# Shaping a minibinder against Cmr5

The starting design is a 73-residue minibinder that lays its second and third helices, and the loop before them, against a mostly helical face of Cmr5, a type III-B CRISPR-associated protein from Pseudomonadota.

Target sequence: MQTLQQLRAKHALQKVQELVPLREGDKHKARASELPFMIHANGLGQAAAFFRSKDKDGYPEVYAVLDSWLRSEGRPFSGKPDLLTAITTCDMHTYRLAQAEAMHYMDWVKKFAKAYL

Starting binder: SADELIREFFERNFVGGIPSERFYEFMERLYDRYGDRNPEVPALFVEFFRAYMRGASDDELLSVLIRLYRAAQ

The predicted pose of the binder on its target:
């Protein structure tokens, strides 16, 4: 049985390695550092919406990385069709769990982005 | 001056409204060293990103960044 931290790290490593062949490492590293600051400053909903509103400069790829984790089995938005739909339809308890989980997960994404991108 | 150095850093690392990795490395260092010790620093991070997400001008963003740097000394 793996701990939740091990599951976060395993998923984050896989997603970051999938970014390597795109050859946009500087942009992906910058966005991976940016997203957790925005979540901290303005909350998960506003940060996710801002990232989703952009169509280049690493925003779509890093949005997809967080989206893929929060909707995976056992995570707060498991079974939802997409991150923004889940955010706008969930109760406050689930929202707060998802926001905390996003912060824990993005810490791994940021660290692996610095290591591999 | 320190303000002029911060302006030059901002101009190099916030090109076209898009922050670089180096910009966030700087922000991380400020937060890690001073965030829990000076409550003004976290408040200024919140102010900066709220302004950034609403599309504030480079001048407004720079003004907040200078205040953040000064609070983190």
């Amino acid at each position: 049985m793996q701990t939740l931290q091990q599951l976060r790290a395993k998923h984050a490593l896989q997603k970051v390695q999938e970014l390597v062949p795109l050859r946009e490492g500087d942009k992906h590293k910058a966005r991976a550092s940016e997203l957790p600051f925005m979540i901290h400053a303005n909350g998960l909903g506003q940060a996710a919406a801002f990232f989703r509103s952009k169509d280049k400069d690493g925003y779509p790829e890093v949005y997809a990385v967080l989206d893929s984790w929060l909707r995976s089995e056992g995570r707060p938005f498991s079974g939802k069709p997409d991150l923004l739909t889940a955010i706008t339809t969930c109760d406050m308890h689930t929202y707060r769990l998802a926001q905390a989980e996003a912060m824990h997960y993005m810490d791994w994404v940021k660290k692996f982005a610095k290591a591999y991108l | 001056s320190a303000d002029e150095l911060i302006r030059e850093f901002f101009e190099r690392n916030f090109v076209g409204g898009i922050p670089s990795e180096r910009f966030y490395e700087f922000m991380e260092r400020l937060y890690d060293r001073y965030g829990d010790r000076n409550p003004e620093v976290p408040a200024l991070f919140v102010e900066f990103f709220r302004a950034y997400m609403r599309g504030a001008s480079d001048d407004e963003l720079l003004s907040v960044l200078i205040r953040l740097y000064r609070a983190a000394q």

The binder's Y24, E28, Y31, F45 and F49 gather around the target's F37, while Y52 and M53 cover the target's M38 and F50. Salt bridges run from the binder's E21 and E28 to target lysines. All structures and effects here come from computation, with no experiment behind them.

Each round mutates the template, meaning the best design so far. Mutations always name binder residues.

## The face around F37 and M38

Round 1 tries Y24D, replacing a tyrosine that lies against the target's S33, E34 and F37. Should it be adopted, the target is predicted to be held more weakly. The variant finds no reliable pose. Aspartate probably covers too little of F37, and it would bring a negative charge close to E34.

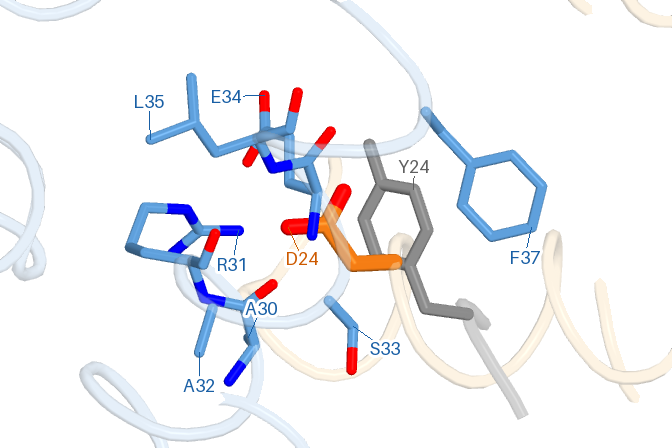
Y24D laid onto the earlier pose near the target's S33, E34 and F37, with the old side chain gray, the new one orange and target residues blue. The close-ups each come from a single predicted structure, whose polar contacts are dashed; the text goes by what most predictions agree on, which may be fewer bonds.

Round 2 makes M53N, where methionine nestles among the target's M38, N42, Q46 and F50. Following this mutation, the binder is expected to bind more weakly. Again the placement is uncertain, perhaps because a short, polar side chain cannot cover M38 and F50.

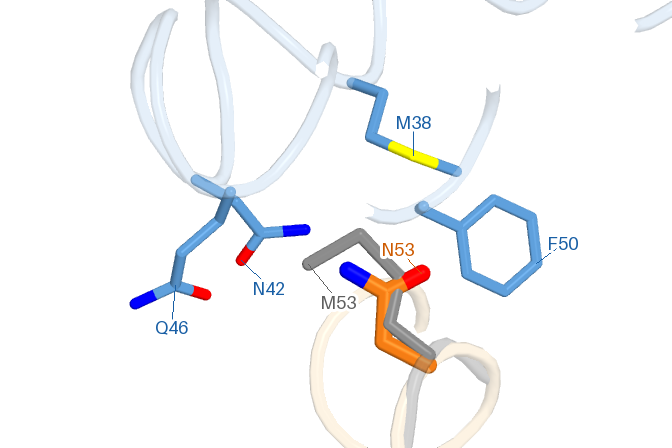
M53N beside the target's M38, N42, Q46 and F50.

## The loop beside A30

Round 3 introduces S20N at a loop serine that only grazes the target's A30. When introduced, it improves predicted binding and enters the template. Asparagine grazes A30 just as lightly, so the contacts do not explain the gain.

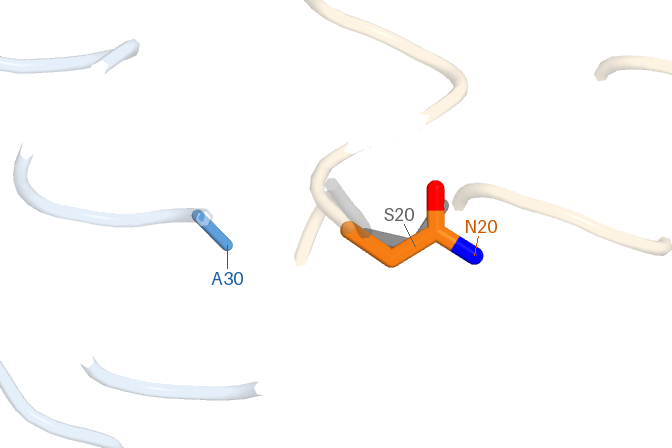
S20N next to the target's A30.

Round 4 swaps that lightly touching asparagine for an aromatic ring, N20F. With it, the modelled hold on the target is far weaker. No dependable pose emerges, and the ring may be too bulky for this spot.

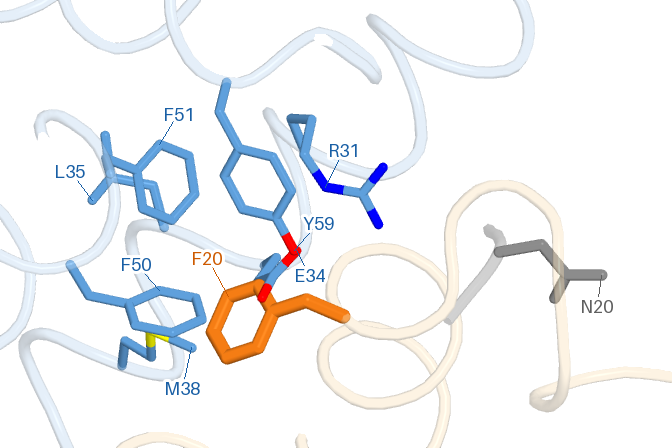
N20F laid onto the earlier pose, near the target's R31, E34, L35, M38 and F50.

Round 5 tries N20L at the same position by A30. Following this mutation, predicted binding is also far weaker, with no settled pose. Leucine is close to asparagine in size, so bulk alone is an unlikely explanation. The loop seems to need a small polar residue here, possibly to keep its shape.

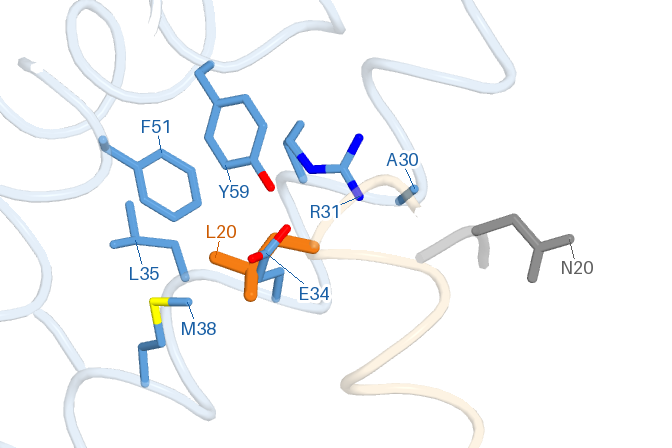
N20L laid onto the earlier pose, near the target's A30, R31, E34 and L35.

## Helix 3 and its neighbors

Round 6 pairs F14V with Y52R. F14 has no lasting target contact, while Y52 rests on the target's M38 and F50 and hydrogen bonds to Y59. Together the mutations greatly improve predicted binding, and both join the template.

R52 keeps the bond to Y59 and forms a salt bridge with the target's E34, although the binder's M27 loses touch with F37. V14 stays clear of the target. The salt bridge is a plausible cause, but this round cannot separate the two mutations.

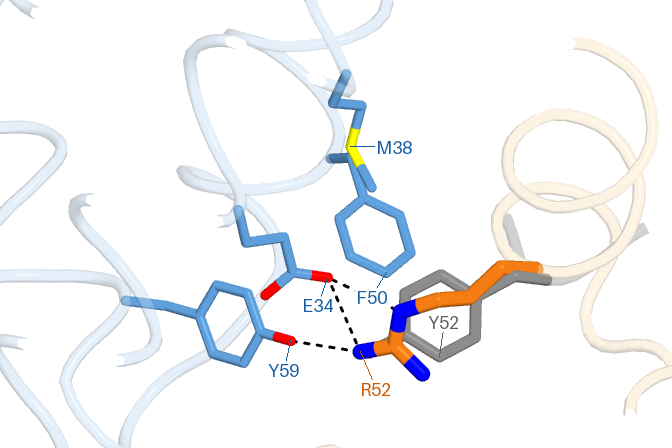
Y52R among the target's E34, M38, F50 and Y59.

Round 7 combines Y31T and F49H. Both original rings press on the target's F37, with Y31 also hydrogen bonding to H40 and F49 reaching A41. Should the pair be adopted, a weaker hold is expected. T31 has no stable contact, and H49 only brushes E34, F37 and M38. Thinner aromatic packing around F37 is the likely cost, though neither mutation can be blamed individually.

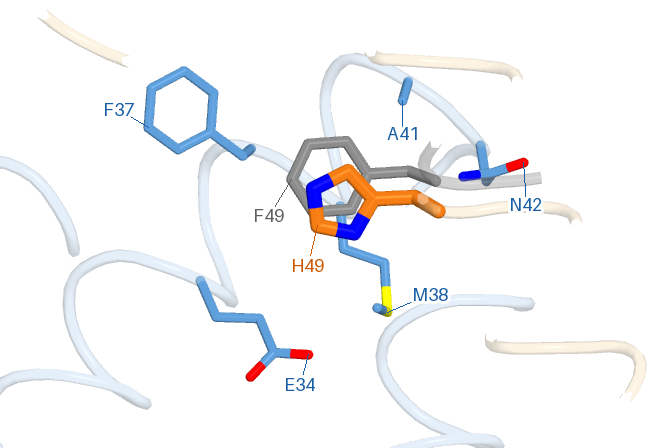
F49H near the target's E34, F37, M38, A41 and N42.

Round 8 makes R52I, replacing the arginine that links to the target's E34 and Y59. Afterward, the binder is predicted to bind far more weakly. Isoleucine makes neither polar link and scarcely reaches M38 and F50, suggesting that this position needs length and a polar tip.

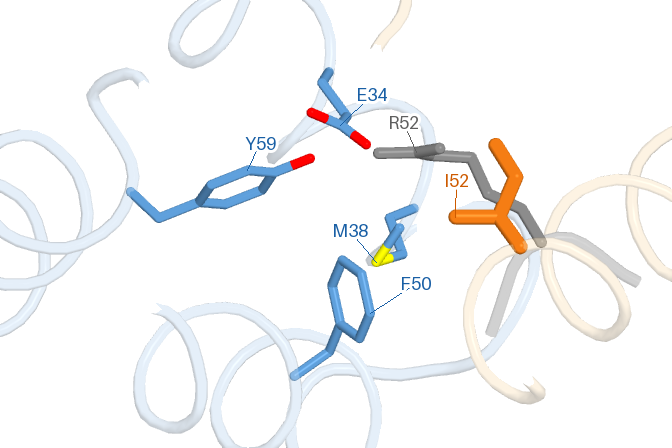
R52I with the target's E34, M38, F50 and Y59.

Round 9 joins E28Q with R52E. E28 lies on the target's F37, hydrogen bonds to S33 and forms salt bridges with K110 and K114, while R52 holds E34 and Y59. When introduced together, these mutations severely impair modelled binding.

Q28 keeps only the F37 contact, and E52 puts a negative charge beside the target's E34. Among other shifts, the binder's E25 picks up a salt bridge to K114, which evidently does not compensate. Either mutation could account for the loss.

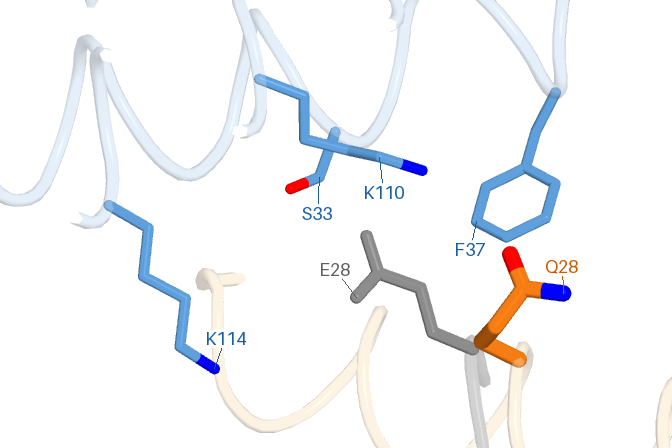
E28Q beside the target's S33, F37, K110 and K114.

## The rim by D57 and the adjoining helices

Round 10 tests I18R with R29S. I18 leans on the target's D57, and the binder's R29 has no persistent contact. Should both be adopted, the target is predicted to be held about as tightly as before, so the template stays. R18 adds a salt bridge to D57, S29 remains out of contact, and the packing around F37 rearranges, with no net benefit.

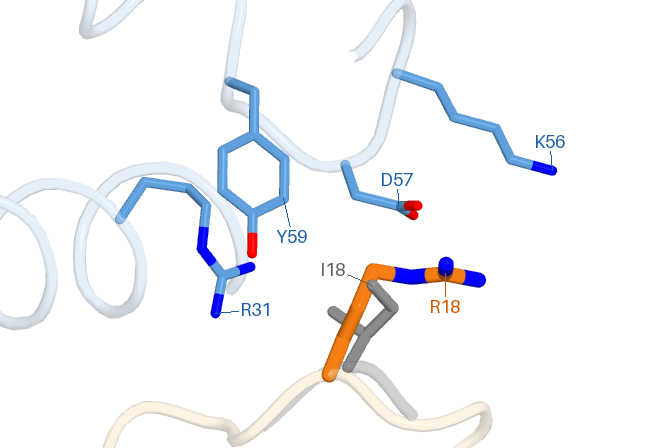
I18R near the target's R31, K56, D57 and Y59.

Round 11 returns to the arginine bridging the target's E34 and Y59, with R52V. Following this mutation, computed binding is far weaker. The variant has no convincing pose. Like isoleucine, valine is branched and nonpolar, and presumably cannot replace arginine's reach or bonds.

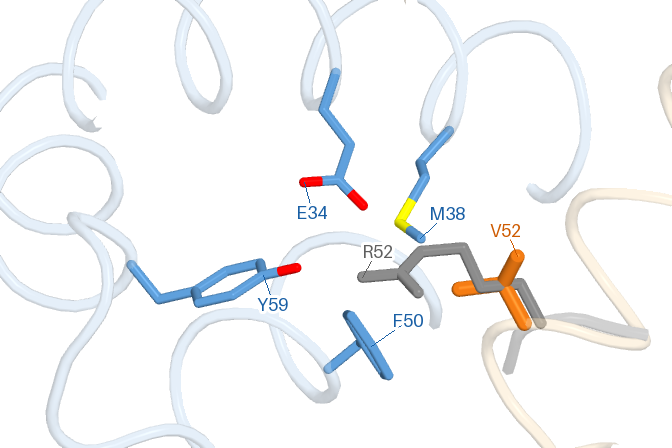
R52V with the target's E34, M38, F50 and Y59.

Round 12 takes I18R alone, again replacing the isoleucine against the target's D57. On its own, it improves predicted binding and is carried forward. R18 rests on D57 and forms the salt bridge, though it also approaches the target's positively charged R31. The binder's M27 regains F37 as Y31 loses it. Comparison with round 10 suggests that R29S cancelled the gain, for reasons the contacts do not make clear.

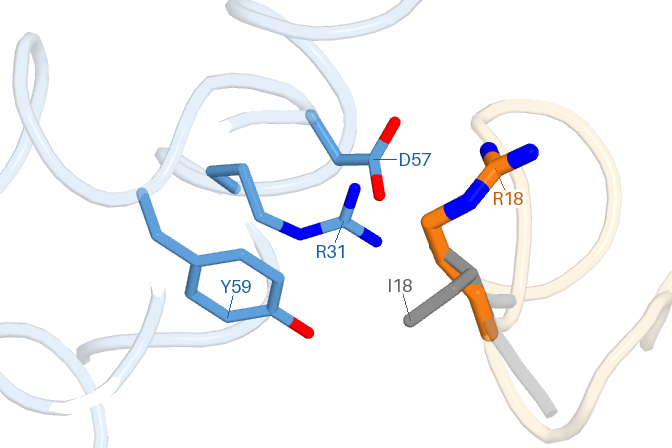
I18R near the target's R31, D57 and Y59.

Round 13 combines P19Y and V46W. The backbone of P19 hydrogen bonds to the target's R31, and V46 sits against A41. With both adopted, the expected hold is far weaker.

Y19 keeps the backbone bond and W46 spreads over F37, H40 and A41, but the binder's E21 loses its salt bridge to K29 and M27 leaves F37. Tryptophan may crowd the interface, or losing proline may loosen the loop.

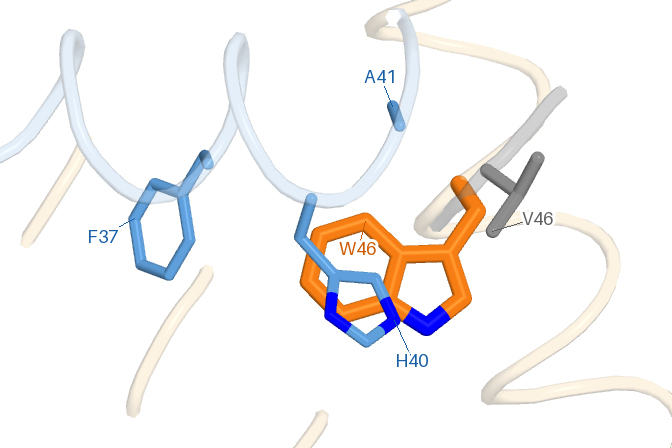
V46W against the target's F37, H40 and A41.

Round 14 makes E21Y, at a glutamate that pairs with the target's K29 but sits near the similarly charged D26. Following this mutation, predicted binding is about as strong as before, and the template keeps E21. Tyrosine lies against K29 and A30, while the binder's E28 loses its bridge to K114. New packing and relief from D26 may roughly balance the lost salt bridges.

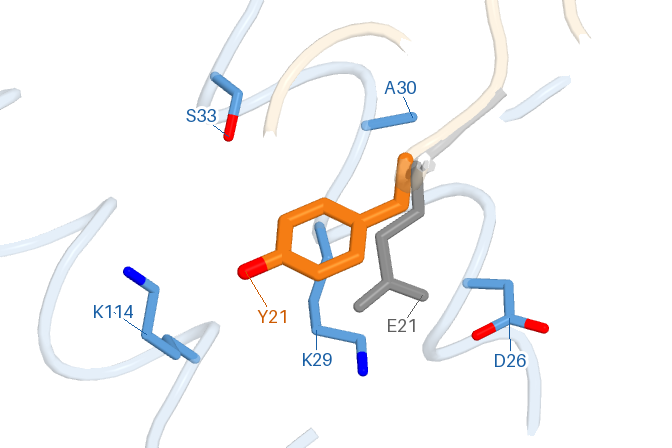
E21Y near the target's D26, K29, A30, S33 and K114.

Round 15 tries R18V, replacing the arginine that pairs with the target's D57 and lies close to R31. When introduced, it improves modelled binding and joins the template. Valine still touches D57, giving up the salt bridge but removing the like charge near R31. The binder's E21 also no longer sits close to D26. Less repulsion may explain the gain over arginine, though the contacts do not show why valine outdoes the original isoleucine.

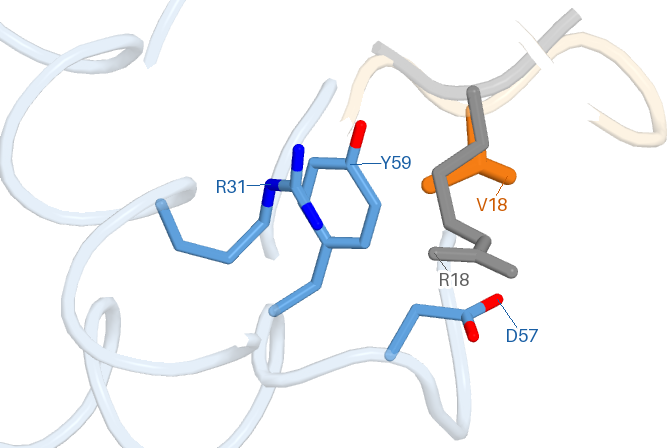
R18V near the target's R31, D57 and Y59.

Round 16 makes M53Y, at the methionine among the target's M38, N42, Q46 and F50. Should it be adopted, the predicted hold is about the same, so M53 stays. Tyrosine touches the same residues. Taken with M53N, this suggests that ample nonpolar surface matters more here than exact shape.

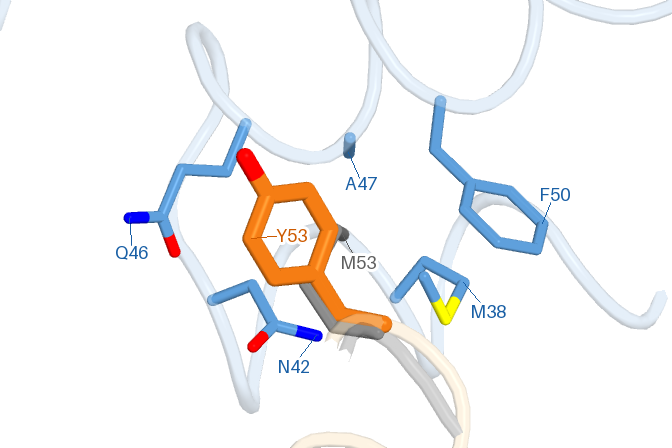
M53Y beside the target's M38, N42, Q46, A47 and F50.

## What Cmr5 wants from a binder

The best design is the template from round 15, carrying F14V, I18V, S20N and Y52R. It has a confidently modelled interface and is predicted to bind far better than the start.

Final binder: SADELIREFFERNVVGGVPNERFYEFMERLYDRYGDRNPEVPALFVEFFRARMRGASDDELLSVLIRLYRAAQ

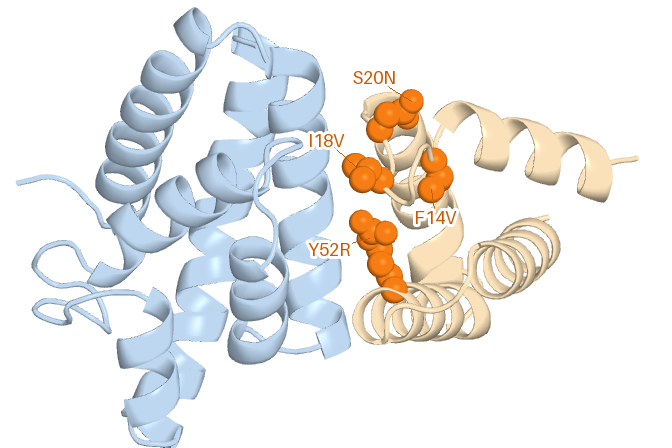
The whole final complex, with the target pale blue, the binder pale orange and side chains that differ from the start as orange spheres.

The predictions favor a largely aromatic cradle for the target's F37, built from the binder's Y24, M27, Y31, F45 and F49. Position 53 suits a large, mostly nonpolar side chain, methionine or tyrosine, over the target's M38 and F50. At 52 they favor arginine, which reaches the target's E34 and Y59, and E28 looks worth keeping opposite the target's K110 and K114.

In the binder's loop, the preferred choices are valine at 18 and a small polar residue, especially asparagine, at 20. Position 21 accepts glutamate or tyrosine.

The predictions argue against short polar residues at 24 and 53, hydrophobic ones at 20, and branched nonpolar ones at 52. They also discourage shrinking the rings at 31 and 49 together, removing the charge at 28 while reversing it at 52, and enlarging 19 and 46 together.